A nanobody against the helical face of Arcve_1934

An arginine on a helix near the target's C-terminus reaches between two glutamates of the starting nanobody and forms a salt bridge with each. The target is the UPF0292 protein Arcve_1934 from Archaeoglobales, and the site around this arginine is a largely helical surface of mixed hydrophobic and charged side chains. All structures and binding outcomes here come from computation, and none has been measured.

Target sequence: MNLEEFFEFVEIIDELRVRAEEGAVIIVEGSKDVEALRELGVQGEILKASALPTPLIVDEVGAREVIILTDWDRRGEILEKDLVRKFSSWGITPDVRIRKRLFALISKEITSIENLSAYYFRVRDELGRKRI

Starting nanobody (VHH): EVQLQESGGGLVQAGGSLRLSCAASGRTRSILVMGWFRQAPGKEREFVAEIRWSGDKTYYADSVKGRFTISRDNAKNTVYLQMNSLKPEDTAVYYCAAEPLTNLWEPYWGQGTQVTVSS

Predicted complex (target, then binder):
């Protein structure tokens, strides 16, 4: 990842952080995904799809803005589509654009949300050494 | 937006110890890394140690590894530098730094605290 791509990656993570602070609910697959997002400064409510059946996740979110961040593997794609379908049946359109934008930047490097924080620090260290 | 206040500097004999503290205040929620740099007269500012704000990962300059320990207390928004086995070469102004997610490589800086190690 070059410097321009890294700044784009950082901007996407910062958008996620700001929207979570404004009350958006983030849905990830499991506890390690939550930990990775917290390590990147993302606060607010993060729900784990592994902890609840999809219909109960929709009930838990209610009318709040929702951002879906499942892994970029086949299981994560299936889960994302299932969540979108369930939310849509309640008249809610979840945000899947952050997941798509991240996929476009990093899919050749990592395939899971749990690796986002390690990826950030690895690239920061590599690019920082070149600038110092 | 983020203010850093160092403390704990002073005069100490070679072989002695000091503990530096850095309290962060203001909009601290975006800070990912905190650390210490130092600058001796006539020299460039150099990295000493850093710690990730979440998790326990730490990194040290080779010149201080094994003698200095960085730690944090998230409840107090404070980072510490335990400096043991001090040498005259460690004499410098020590600066606390906080790196946010945005504005990479443009961290917030404290005003510095003087550490003087006499032989």
């Amino acid at each position: 990842m070059n410097l321009e791509e890294f700044f784009e990656f950082v901007e996407i993570i910062d958008e996620l952080r700001v929207r979570a602070e404004e009350g958006a609910v983030i849905i990830v697959e499991g506890s390690k995904d939550v930990e990775a997002l917290r390590e990147l400064g993302v606060q607010g409510e993060i729900l784990k799809a592994s902890a609840l059946p999809t219909p109960l996740i929709v009930d838990e979110v209610g009318a709040r803005e929702v951002i879906i961040l499942t892994d970029w593997d086949r299981r994560g794609e299936i889960l994302e589509k299932d969540l979108v379908r369930k939310f849509s049946s309640w008249g809610i359109t979840p945000d899947v654009r952050i997941r798509k934008r991240l996929f476009a930047l990093i899919s050749k490097e990592i395939t899971s949300i749990e690796n986002l924080s390690a990826y950030y620090f690895r690239v920061r260290d590599e690019l920082g050494r070149k600038r110092i | 937006e983020v203010q850093l206040q160092e403390s704990g500097g002073g005069l100490v004999q070679a072989g002695g110890s000091l503990r530096l503290s850095c309290a962060a205040s203001g909009r601290t929620r975006s800070i990912l890394v905190m650390g210490w740099f130092r600058q001796a007269p006539g020299k460039e500012r150099e990295f000493v140690a850093e710690i990730r704000w979440s998790g326990d990962k730490t990194y040290y300059a080779d010149s201080v590894k094994g003698r200095f320990t960085i730690s944090r207390d998230n409840a107090k928004n404070t980072v510490y530098l335990q400096m043991n086995s001090l040498k005259p070469e460690d004499t410098a102004v020590y600066y606390c730094a906080a790196e946010p997610l945005t504005n990479l490589w443009e961290p917030y800086w404290g005003q510095g605290t003087q550490v003087t190690v006499s032989s």

Numbering is sequential along each chain and follows no antibody scheme. The arginine is target R124, and its partners are binder E50 and E99. Each mutant is compared with the template, the best design up to that point.

Were the binder to take on G55->S, its predicted binding would be about the same. Binder G55, in CDR2, has no consistent partner, and the serine only grazes target E39. So marginal a contact seems to add little, and the swap is not kept.

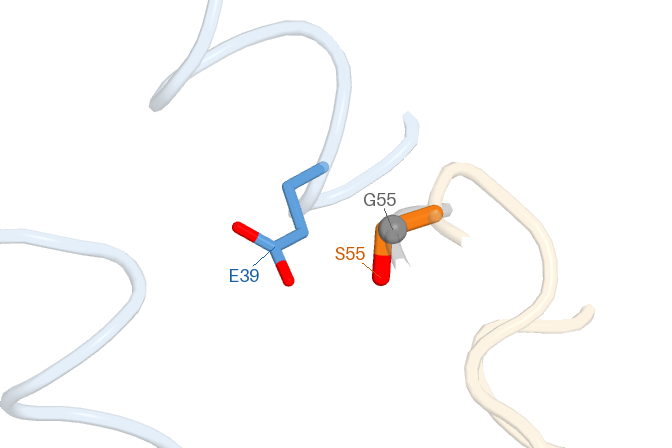
G55->S beside target E39, with the old side chain in gray, the new one in orange and the target in blue. Here and below, any dashes link polar atoms that lie close in one sampled model; the description keeps to bonds found in a majority of the models.

The effect of L32->F is a far looser predicted hold on the target. Binder L32, in CDR1, rests against target L40 and Y120, whereas the mutant cannot be placed on the target with confidence. A rigid ring may be too bulky for the space that leucine fills, though the uncertain structure cannot confirm this. The template keeps L32.

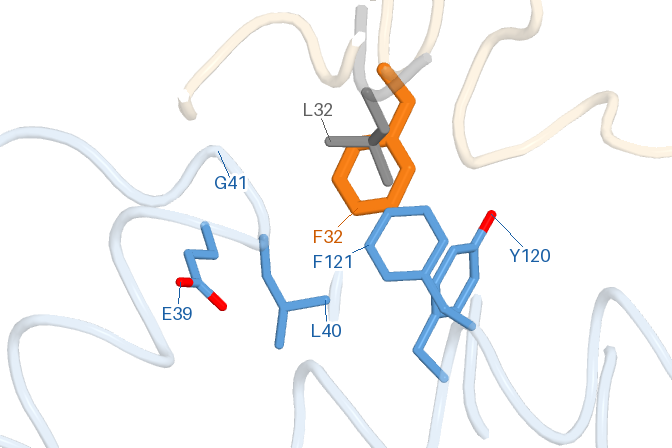
L32->F with target E39, L40, G41, Y120 and F121.

P100->T is expected to strengthen binding. The proline, in CDR3, just brushes target Y120, and the threonine has no lasting contact of its own. Elsewhere, binder L104 comes to lie against target R124, and binder R29 gains a hydrogen bond to target Q43. Removing the proline ring may let the loop settle more favorably. This mutant becomes the template.

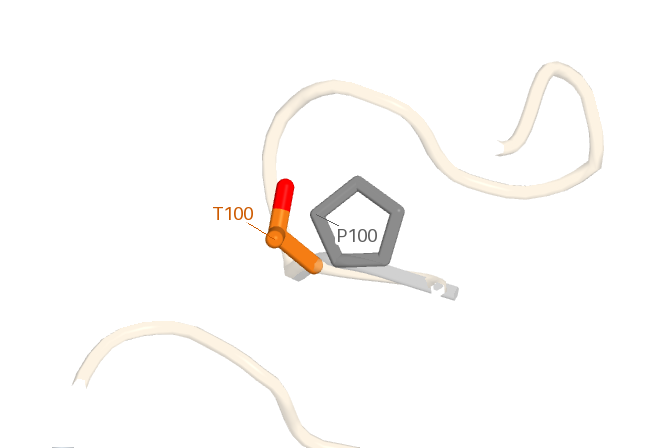
P100->T, with no target residue near enough to be drawn.

Modelling of S30->D gives improved binding. Binder S30, in CDR1, makes no regular contact, but aspartate forms a salt bridge with target R17. Its neighbor R29 also trades the hydrogen bond to target Q43 for a salt bridge with target E21. Giving R17 an opposite charge is the likeliest source of the gain, and D30 joins T100 in the template.

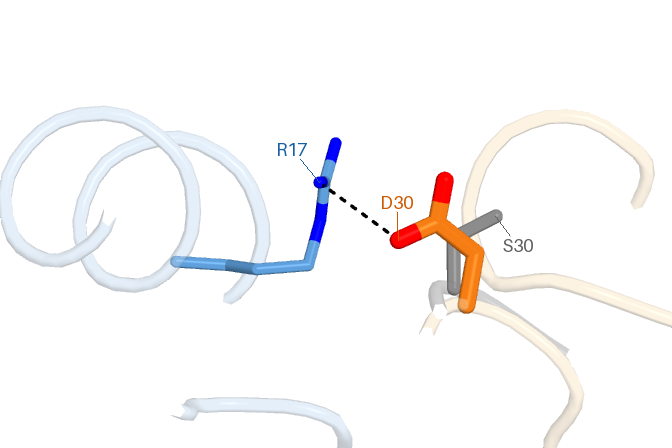
S30->D with target R17.

With L101->F + L104->V + W105->I, the predicted result would be a large loss of binding. In the template's CDR3, W105 spans target L3, F6, F7, R124, L127 and G128, while isoleucine reaches only F7. Binder L104 touches target F6, F7 and R124, while valine retains only F6. Phenylalanine at binder position 101 keeps target V10, I13 and Y120 and exchanges D14 for L40. The shrunken hydrophobic footprint plausibly explains the loss, but no single swap can be blamed, and all are discarded.

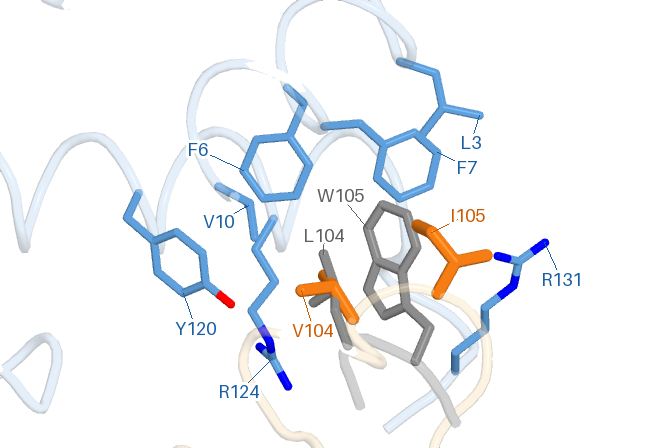
L104->V + W105->I with target L3, F6, F7, V10, Y120, R124 and R131.

The swap N103->D leaves the computed hold far looser. Neither side chain at this CDR3 position engages the target steadily. Binder R29 loses its salt bridge with target E21, while binder E99 and T102 gain packing against target R124 and D14, respectively. These scattered shifts do not explain so large a drop. The template is unchanged.

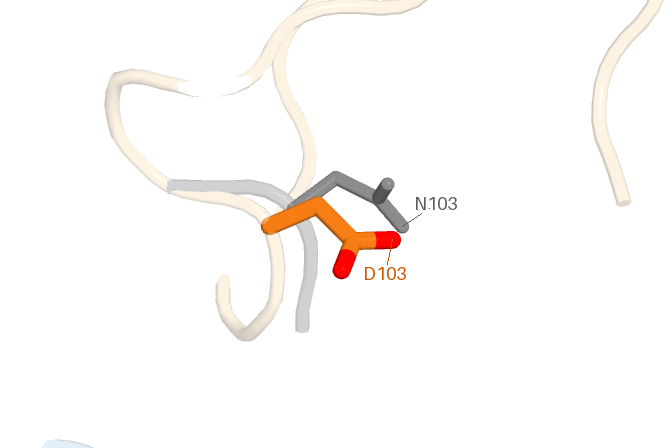
N103->D, with no target residue close enough to appear.

The expectation for S54->A is that binding stays much as it is. Both side chains sit against target E39 from CDR2, so the hydroxyl appears dispensable in this template. Binder R29 slips away from target Q43 at no evident cost, and the serine is retained.

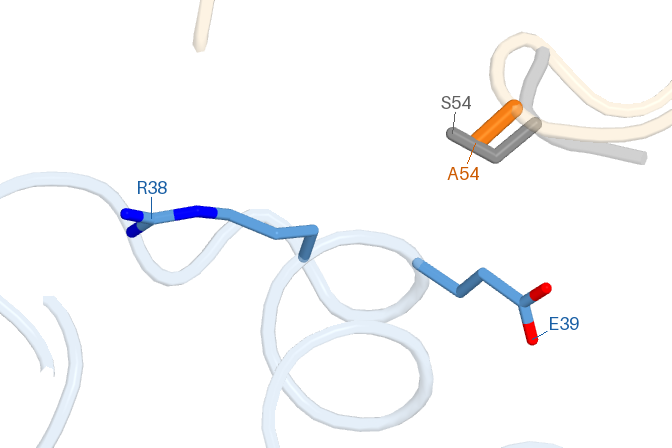
S54->A with target R38 and E39.

For E99->N, the model returns impaired binding. Binder E99, in CDR3, forms a salt bridge with target R124 and touches I132, and neutral asparagine keeps only the latter contact. Binder E50 loses its own bridge to R124 as well. New contacts elsewhere, including a backbone hydrogen bond between binder L101 and target Y120, apparently cannot compensate for leaving the arginine without either acid. E99 stays.

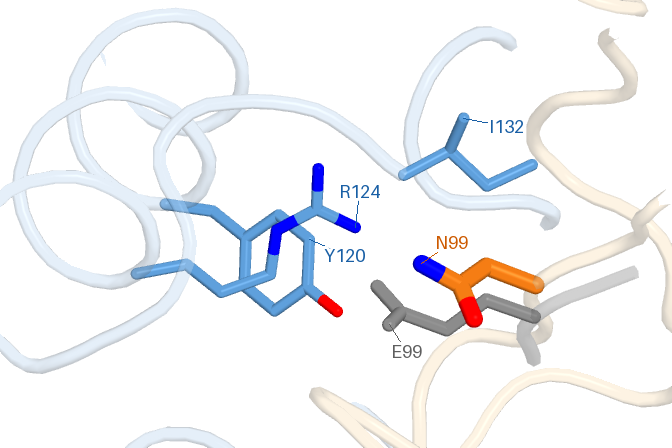
E99->N with target Y120, R124 and I132.

Were G55->S made again, now in the template carrying D30 and T100, predicted binding would hardly change. As before, the serine just skims target E39 where glycine has no stable contact, and the template stands.

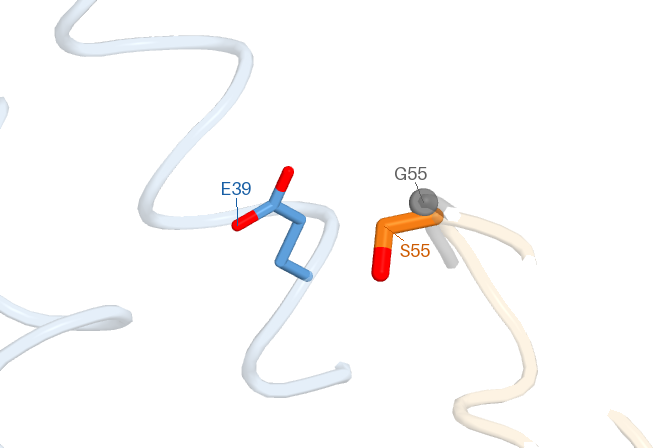
G55->S with target E39.

The combination G55->S + N103->D + E106->Y tightens the predicted hold. None of the original residues has a steady target contact. Binder S55 now nestles against target E39, D103 still has no partner, and Y106, in CDR3, lightly touches target R124. Binder L101 gains a backbone hydrogen bond to target Y120 and cedes target V10 to binder T102. Less favorably, binder R27 loses a salt bridge with target E21, and binder R52 approaches the like charge of R124.

Because G55->S alone is neutral and N103->D alone is very harmful in the predictions, the tyrosine is a tempting explanation. It is not tested alone, however, and the swaps may depend on one another. All three enter the template.

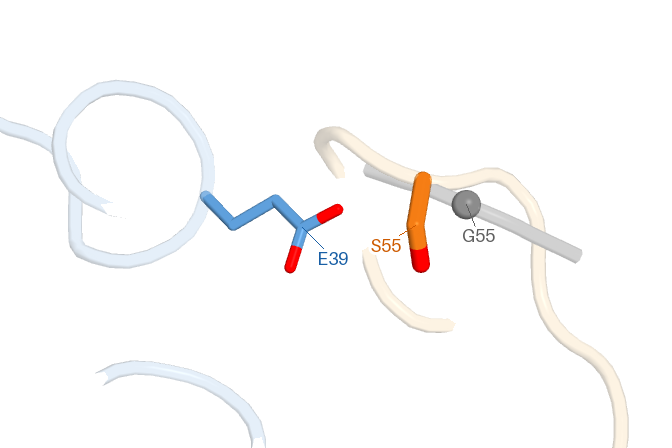
G55->S, as part of the combined mutant, with target E39.

T102->Y is expected to weaken binding greatly. Binder T102, in CDR3, lies against target V10 and D14, and tyrosine meets the same residues, but binder W105 loses contact with target F6. The larger side chain may push the loop out of its fit along the helix. The threonine is kept.

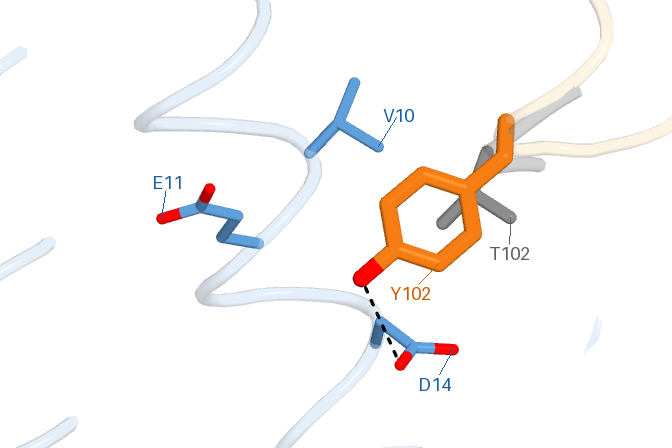
T102->Y with target V10, E11 and D14.

Modelling of R29->N shows essentially unaltered binding. In this template, binder R29 in CDR1 has only a glancing contact with target E21, and asparagine has none that persists. There seems to be little to lose here, and the swap is not adopted.

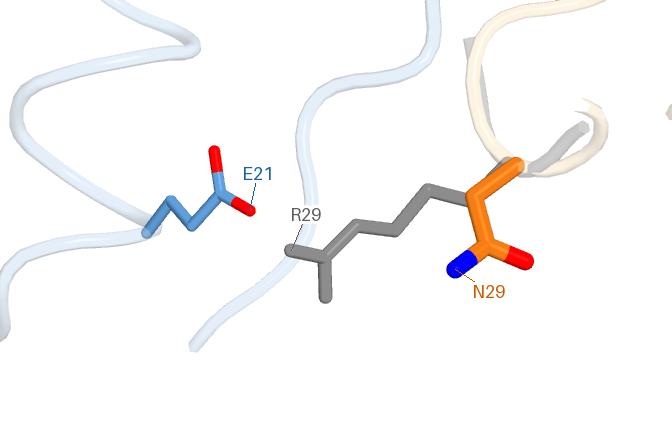
R29->N with target E21.

If the binder took on Y106->Q, a large loss of binding would be predicted. Glutamine gives up the tyrosine's light touch on target R124, and binder R52 loses a salt bridge with target D125. Yet some like-charge approaches also disappear, and binder S55 gains a hydrogen bond to target E39, so the contacts explain the size of the loss poorly. The ring may help to organize CDR3 in this background, and it remains in the template.

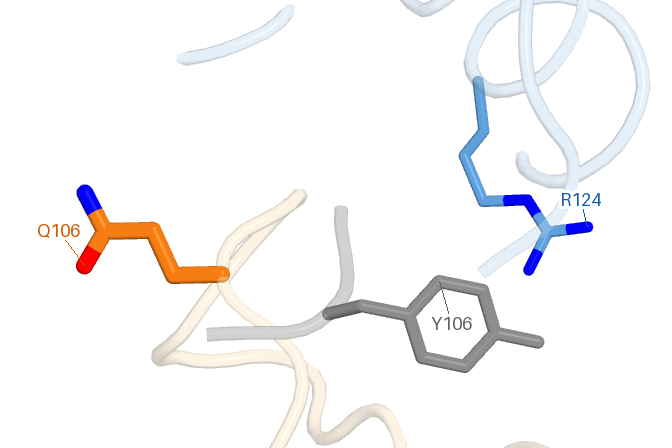
Y106->Q with target R124.

With L101->R, the modelled hold becomes far looser. Binder L101 is seated against target I13, D14 and Y120. Arginine keeps the backbone hydrogen bond to Y120 and forms a salt bridge with D14, but it forfeits the hydrophobic packing and presses against positively charged target R17. Binder T102 and L104 also lose target V10 and R124, respectively. The salt bridge seems poor payment for these losses, and the swap is rejected.

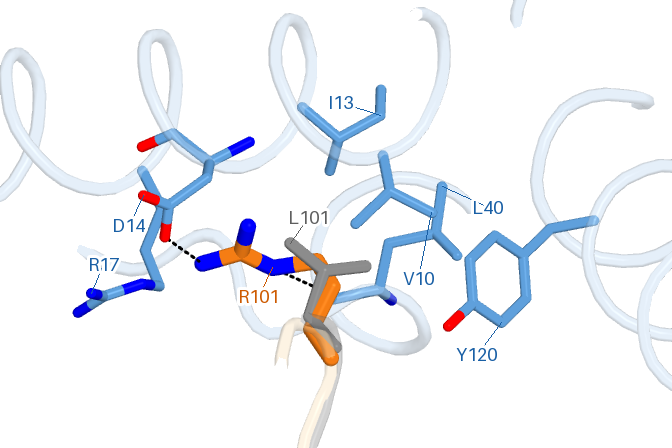
L101->R with target V10, I13, D14, R17, L40 and Y120.

The expectation for L101->I is weaker binding. Isoleucine meets the same target residues, I13, D14 and Y120, but the backbone hydrogen bond to Y120 disappears, as does the contact of binder L104 with target R124. Branching next to the backbone may distort the loop, a cost that a new salt bridge from binder K57 to target E39 apparently fails to offset. Leucine stays.

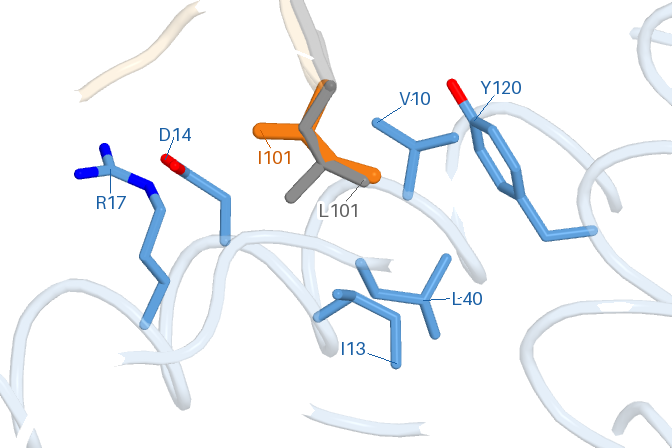
L101->I with target V10, I13, D14, R17, L40 and Y120.

For T102->F, the model gives severely impaired binding. Phenylalanine keeps the threonine's contacts with target V10 and D14 and adds E11, but binder W105 again parts from target F6. Since both aromatic swaps behave this way, ring bulk is a likelier cause than the tyrosine hydroxyl. The template keeps T102.

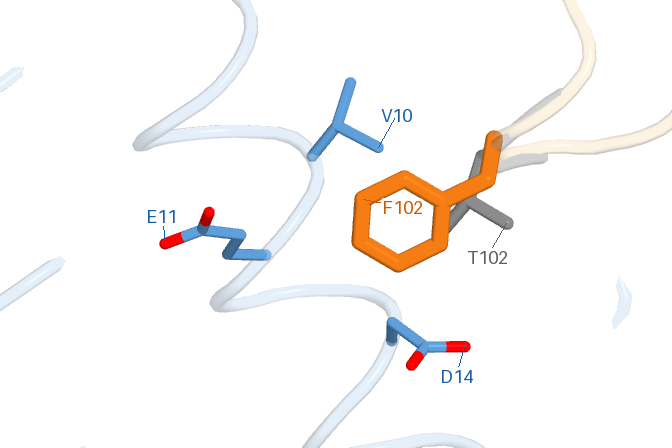
T102->F with target V10, E11 and D14.

The best design overall carries S30->D + G55->S + P100->T + N103->D + E106->Y. It is predicted to bind far better than the starting nanobody, and its interface is modelled with confidence.

Final sequence: EVQLQESGGGLVQAGGSLRLSCAASGRTRDILVMGWFRQAPGKEREFVAEIRWSSDKTYYADSVKGRFTISRDNAKNTVYLQMNSLKPEDTAVYYCAAETLTDLWYPYWGQGTQVTVSS

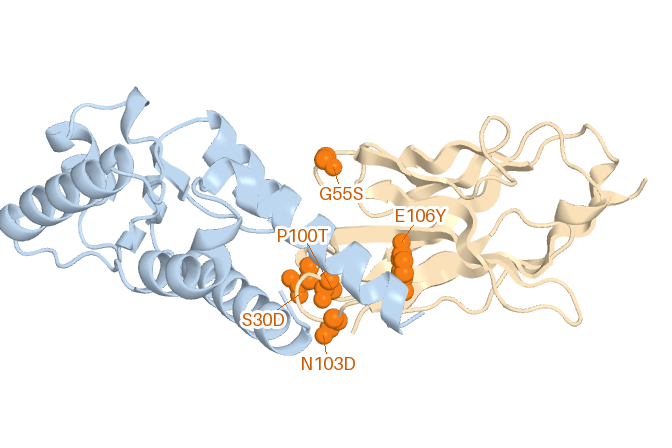
The whole final complex, with the target in pale blue, the binder in pale orange and the side chains that differ from the start as orange spheres.

The predictions favor a binder with closely fitted hydrophobic side chains at the center of the interface. In CDR3, these are leucine at 101 against target I13 and Y120, and leucine at 104 with tryptophan at 105 over target F6 and F7, although the latter pair is tested only within a combined mutant. In CDR1, leucine at 32 suits target L40 and Y120. Around this core, the favored charges are acids facing the target's arginines, with binder D30 at R17 and binder E99, alongside E50, at R124. Threonine is preferred to proline at binder position 100 and to aromatic rings at 102, and tyrosine is preferred to glutamine at 106. Binder positions 29, 54 and 55 tolerate the small or polar replacements tried.

The same predictions argue against phenylalanine at binder position 32, arginine or isoleucine at 101, removing the charge at 99, and introducing D103 on its own. On this surface, a new contact or salt bridge appears to be worth little if it comes at the expense of the existing fit of CDR3.